# Side-chain changes in a minibinder against a transcriptional regulator

A tyrosine on one strand of the target, a transcriptional regulator, is the focus of this site: the 78-residue starting minibinder pairs with its backbone and gathers several residues against it.

The target sequence, possibly a single domain: MQHNQTQQYNGYAIQPSAHRLPDGSYSSNLLLEPIDSRCADRRYQFYSLDYFPSERQALQHSARWARNWVDTRG

The starting binder: MSLEELAQELLRLARSGVASDALDRAHVEIARRLGVEVRSPADLVSIYNFGRDEVTLYYKGADGRLVEIVRIRPRPPQ

Computed backbone of the complex, before any changes:
Amino acid sequence: MQHNQTQQYNGYAIQPSAHRLPDGSYSSNLLLEPIDSRCADRRYQFYSLDYFPSERQALQHSARWARNWVDTRG
Amino acid sequence: MSLEELAQELLRLARSGVASDALDRAHVEIARRLGVEVRSPADLVSIYNFGRDEVTLYYKGADGRLVEIVRIRPRPPQ
Repeated sequence: MQHNQTQQYNGYAIQPSAHRLPDGSYSSNLLLEPIDSRCADRRYQFYSLDYFPSERQALQHSARWARNWVDTRG
Repeated sequence: MSLEELAQELLRLARSGVASDALDRAHVEIARRLGVEVRSPADLVSIYNFGRDEVTLYYKGADGRLVEIVRIRPRPPQ
């Protein structure tokens, strides 16, 4: 069984991520992929959406960003 | 190196899964070439569209609003 934090939303797989910086803050990042395999390589990587003091906040922000982006289609 | 060549290399690196800080210097350099004053990579958001081979840079203003600086595609085949 896969240990996977990917969310699915309106035809996209949403992969939030957070990168810890040397100052202890976390950047909010996002990989967004269409679930339809016919759309191979139709994926977006978003870098540095915002910065947060905790990993959880960065991940939550990325997930919210992704849902809003999919709802507005970019 | 041209912006188009740099975008091609950045797309290659992003597809390989590098962490965002590996790309930060390039993002700042591109913005500065275009006359945008940035203090650090934290002033920028970058979006890589792997399906269109396109890199878009945004300046992150107050309240997190994004203003497009540039959208770069490597030269497409004819």

All structures and binding outcomes described here come from computation, not from measurement.

At the start, binder S46, Y48, F50 and G51 form backbone hydrogen bonds with target Y47, Q45, R43 and D41, respectively. Binder A14, S20, L23 and Y48 surround that tyrosine, Y47. Binder D21 hydrogen-bonds to target H19, and binder K60 forms a salt bridge with target D50. Each design is made from the template, meaning the best design so far.

1. The first design changes R to M at position 15, F to M at position 50 and G to Q at position 51. The modelled interface improves, and this becomes the template. Binder position 15, in the first helix, has no lasting contact before or after. In the loop following the first strand, M50 keeps the backbone bond to target R43 and trades packing on Q45 for L31, while Q51 rests against target D41 in place of the glycine's backbone bond. Binder A14 and G17 gain backbone hydrogen bonds to target Y47, although binder N49 loses its bond to Y44. No single change can take the credit.

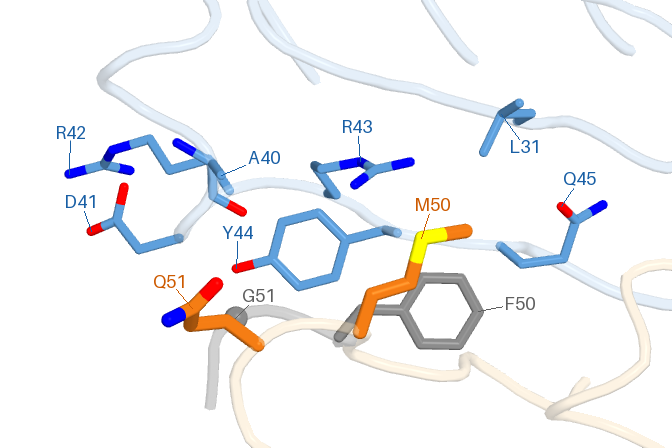
F to M at position 50 and G to Q at position 51 near target L31, D41, R43 and Q45, with old side chains gray, new ones orange and target residues blue. Only one of the repeated predictions is pictured each time, with dashes for its possible hydrogen bonds; the text counts only contacts that most of the models share.

2. With M to Y at position 50, the modelled interface improves greatly. The tyrosine retains methionine's contacts with target L31 and R43 and adds packing against Y44 and Q45. A broad, rigid ring probably covers this patch better than a flexible chain, with a hydroxyl that suits the polar surroundings. Y50 is carried forward.

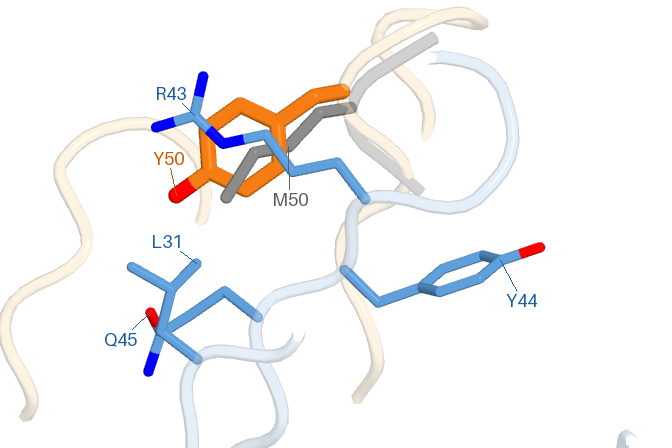
M to Y at position 50, with target L31, R43, Y44 and Q45.

3. Changing D to N at position 24, in the second helix, makes the modelled interface deteriorate sharply. Both side chains hydrogen-bond to target Y51, but binder L44 loses its backbone bond to target S48. The charged carboxylate may be the better acceptor, though the contacts hardly explain so large an effect.

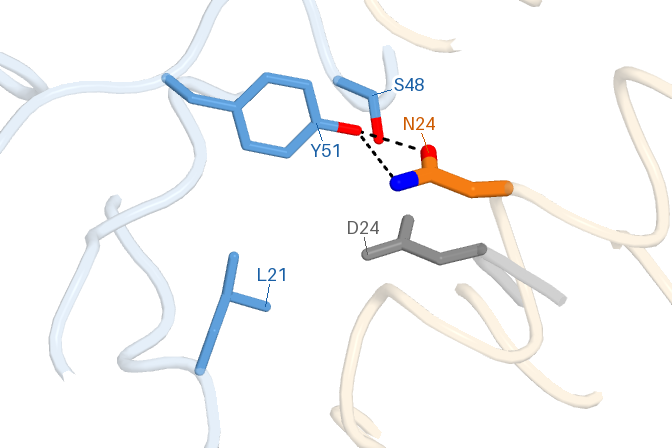
D to N at position 24, with target L21, S48 and Y51.

4. Next is S to F at position 46, in the first strand, and the modelled interface deteriorates severely. The serine pairs through its backbone with target Y47; with phenylalanine, the binder cannot be placed reliably. Crowding is conceivable, but there are no new contacts to inspect.

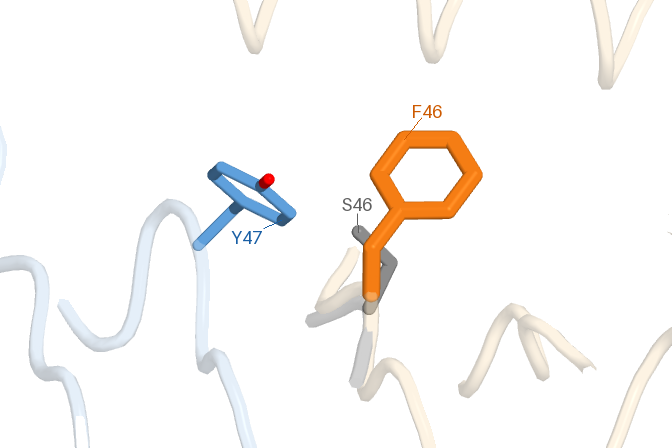
S to F at position 46, beside target Y47.

5. S to A at position 46 causes a steep deterioration of the modelled interface, again leaving no trustworthy pose. Alanine is small, so bulk alone cannot explain both results. Although the bond to target Y47 uses the backbone, serine's compact, polar side chain may support the local geometry.

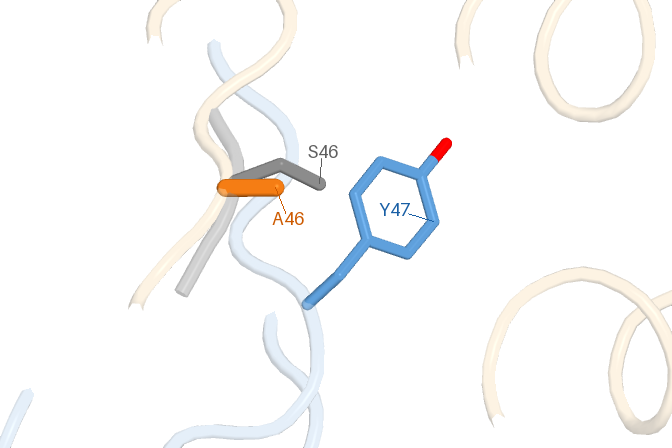
S to A at position 46, beside target Y47.

6. This design combines G to S at position 17, V to R at position 18 and S to N at position 46. The modelled interface deteriorates badly, and the binder's placement becomes uncertain. In the template, loop residue G17 makes a backbone bond to target Y47, and V18 grazes the same residue. Losing S46 is a plausible cause, given the preceding designs, but the loop changes could contribute.

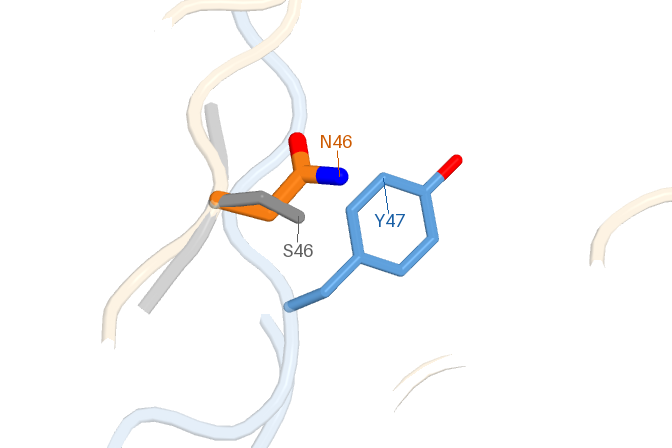
S to N at position 46, beside target Y47.

7. M to I at position 15, A to L at position 42 and K to R at position 60 together make the modelled interface deteriorate greatly. Beforehand, binder M15 brushes target Y47, loop residue A42 lies against target Y51, and K60 reaches from the second strand to target D50 and the backbone of L49. No dependable pose remains to show which contact suffers.

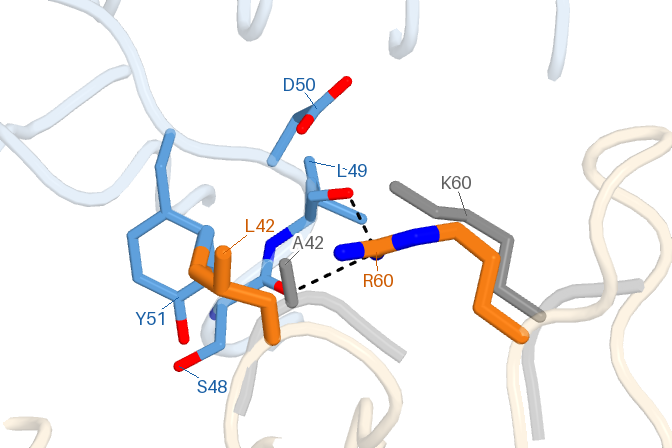
K to R at position 60 and A to L at position 42, with target S48, L49, D50 and Y51.

8. Here the changes are I to P at position 47, Y to I at position 50 and Q to D at position 51. The modelled interface deteriorates markedly. Binder P47 still touches target Y44 and F46, and D51 gains a salt bridge with target R43, but I50 gives up target L31 and Y44. The binder shifts, losing the bonds from A14 and G17 to target Y47. Proline may distort the strand, and the new charge pair evidently does not compensate for the losses.

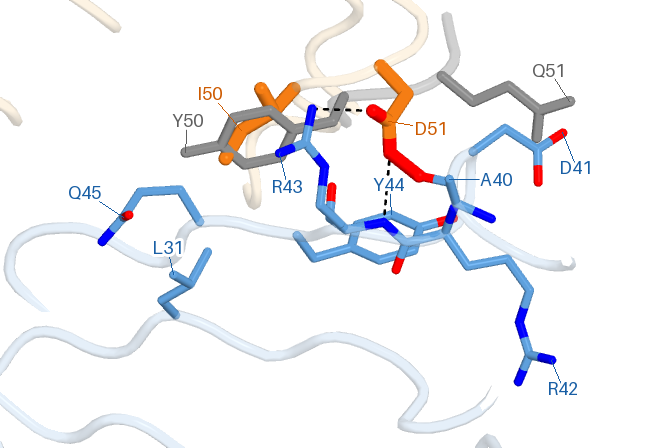
Y to I at position 50 and Q to D at position 51, with target L31 and A40 through Q45.

9. When K to R at position 60 is made alone, the modelled interface deteriorates drastically, with no reliable pose. This change could therefore account for design 7 by itself. Positive charge is not enough: lysine's compact ammonium group presumably fits between target D50 and the L49 backbone in a way that the broad guanidinium cannot.

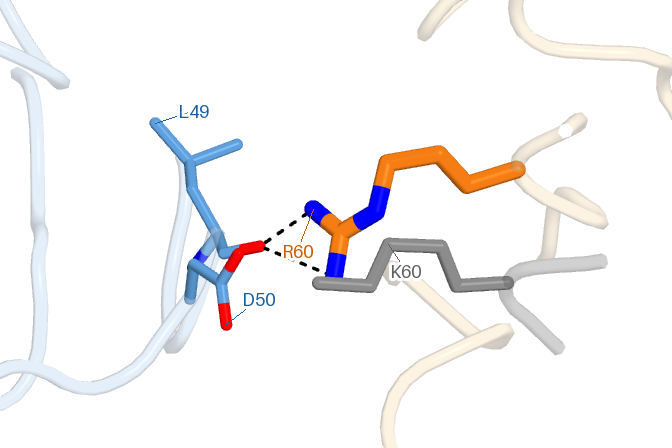
K to R at position 60, with target L49 and D50.

10. M to R at position 15 restores the starting residue, and the modelled interface improves. Methionine only skims target Y47, and arginine makes no persistent contact, so the contacts offer no explanation. A charged residue may simply suit this helix surface. R15 joins the template.

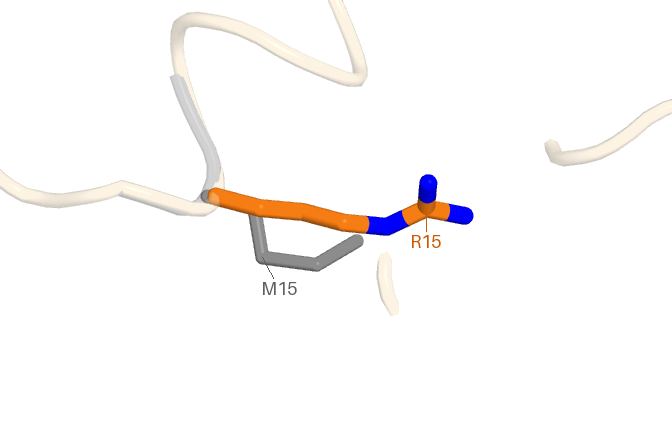
M to R at position 15, with no target residue near enough to draw.

11. After D to E at position 43, the modelled interface is essentially unchanged. Neither acid engages the target steadily from this binder loop, and the template keeps D43.

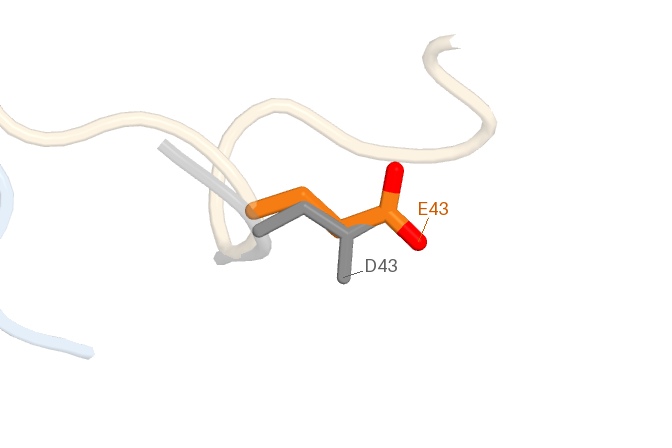
D to E at position 43, with no target residue in range.

12. A to K at position 7 leaves the modelled interface much as it was. This first-helix position lacks lasting target contacts with either residue, which probably explains its tolerance of added charge. The change is not kept.

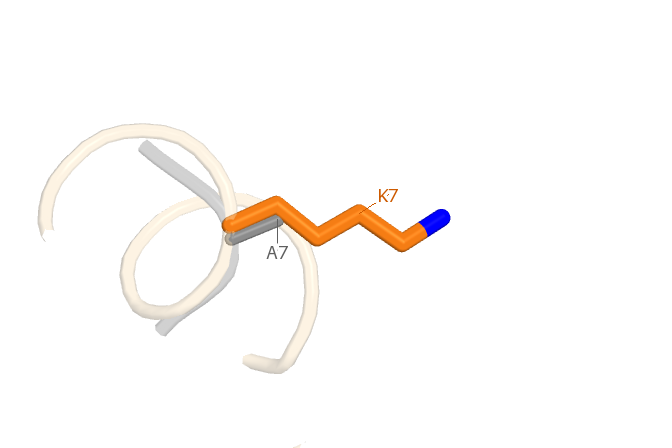
A to K at position 7, with no target residue close by.

13. With G to R at position 61, the modelled interface holds about level. Although it neighbours K60 in the binder's second strand, neither residue settles against the target. The template retains glycine.

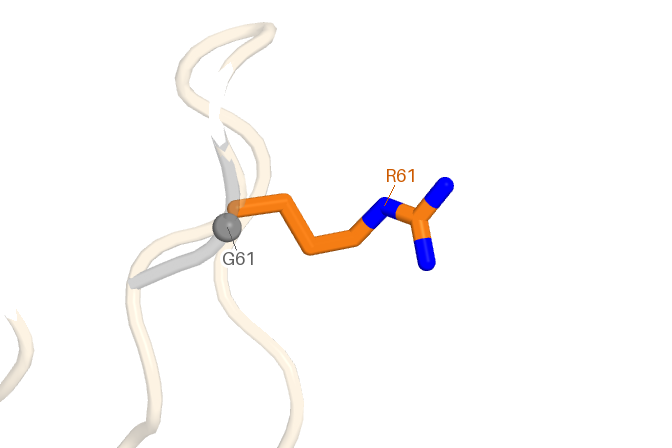
G to R at position 61, with no target residue near enough to show.

14. The next design has I to E at position 47, Y to P at position 50 and Q to D at position 51. A large deterioration of the modelled interface follows. Binder E47 keeps target F46 but loses Y44, and P50 touches only target R43, without the backbone bond. D51 forms a salt bridge with target R42, apparently too little to offset the lost packing and pairing.

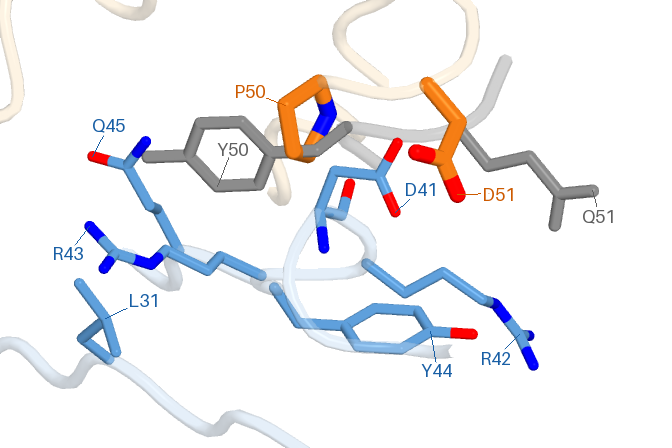
Y to P at position 50 and Q to D at position 51, with target L31 and D41 through Q45.

15. On its own, Y to P at position 50 makes the modelled interface deteriorate heavily. Proline lies along target D41 through Y44 but loses L31, Q45 and the backbone bond to R43, consistent with its lack of an amide hydrogen. Farther away, binder D24 and P41 both release target Y51, suggesting that this loop helps seat the whole binder.

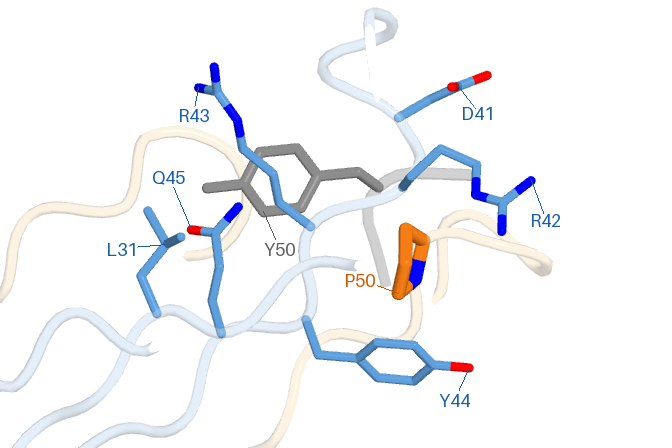
Y to P at position 50, with target L31 and D41 through Q45.

16. For H to M at position 27, in the second helix, the modelled interface deteriorates. Histidine lightly touches target Y47 and S48, and methionine only S48. Binder S46 gains packing on target Y47, but D24 and P41 lose their contacts with target Y51, so the effect may be indirect.

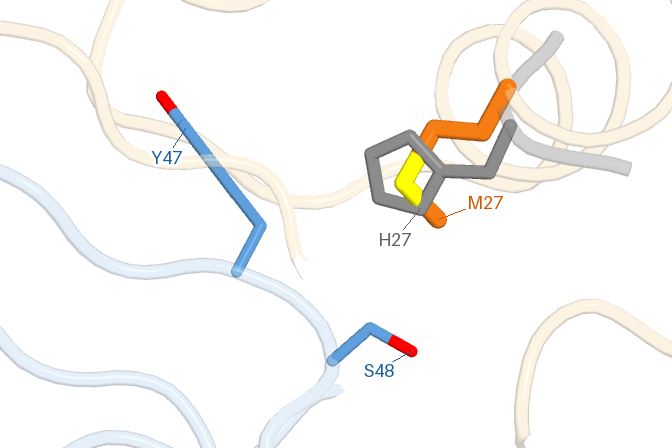
H to M at position 27, with target Y47 and S48.

17. D to N at position 21, Y to W at position 50 and K to W at position 60 come together, and the modelled interface deteriorates strongly. Binder N21 preserves the contacts with target H19 and P22, and W50 preserves those of the tyrosine. W60 still leans on target W65, as lysine does, but loses the D50 salt bridge and the bond to the L49 backbone. That loss is the likeliest cause, though it is not isolated.

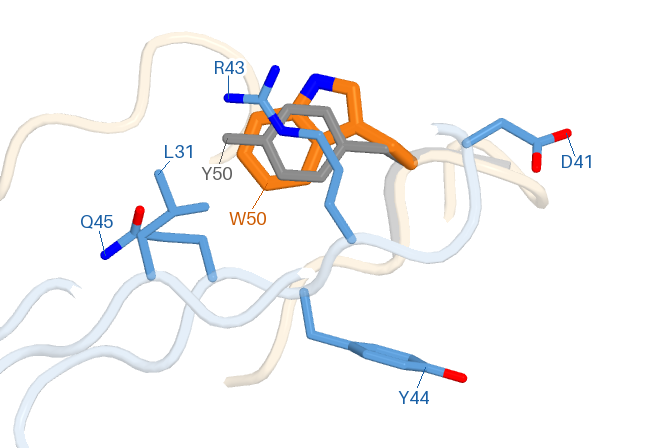
Y to W at position 50, with target L31, D41, R43, Y44 and Q45.

18. Combining A to I at position 14, S to D at position 20 and L to K at position 66 makes the modelled interface deteriorate severely, leaving no credible placement. In the template, binder A14 sits against target Y47, S20 grazes target H19, and L66, in the third strand, meets target W65. Crowding the tyrosine or putting charge against the tryptophan could each be responsible.

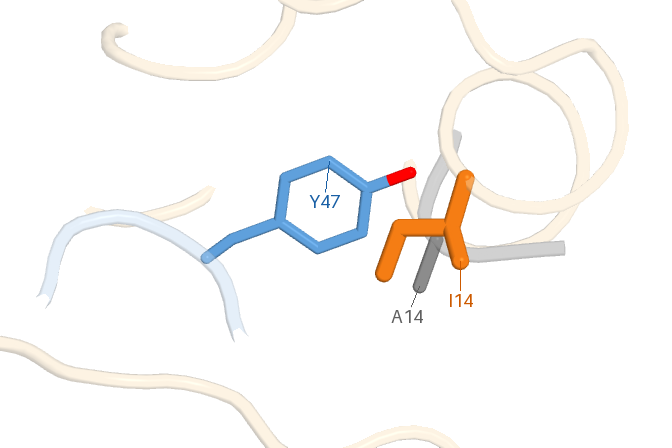
A to I at position 14, beside target Y47.

The best overall is design 10: MSLEELAQELLRLARSGVASDALDRAHVEIARRLGVEVRSPADLVSIYNYQRDEVTLYYKGADGRLVEIVRIRPRPPQ

It differs from the start only by F to Y at position 50 and G to Q at position 51. Its modelled interface is greatly improved and is predicted with confidence.

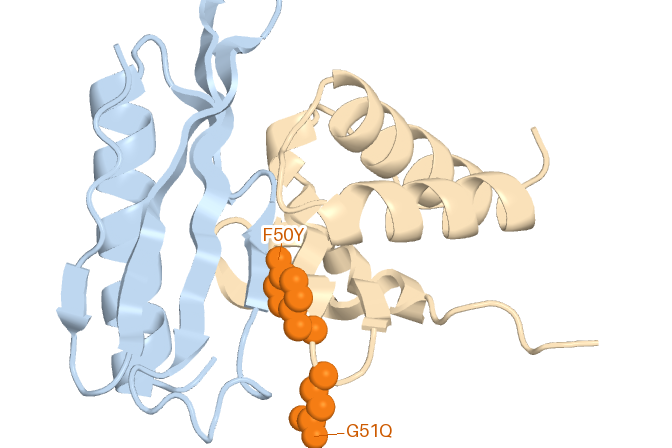
The final complex, with the target pale blue, the binder pale orange and side chains that differ from the start as orange spheres.

The predictions favor a binder that pairs through positions 46, 48 and 50 with the backbone of target Y47, Q45 and R43, while A14, G17, A19 and L23 enclose target Y47. Single changes most clearly support binder tyrosine at 50 for broad packing, serine at 46, lysine at 60 facing target D50, aspartate at 24 facing target Y51 and, less strongly, histidine at 27. Hydrophobic binder I47 against target Y44 and F46, and L66 against W65, also appear worth keeping, though they are changed only in combinations. Binder positions 7, 43 and 61 tolerate the changes tried, and 15 fares better with arginine than methionine. The predictions argue against proline at 50, replacing S46, and even conservative swaps at D24 or K60.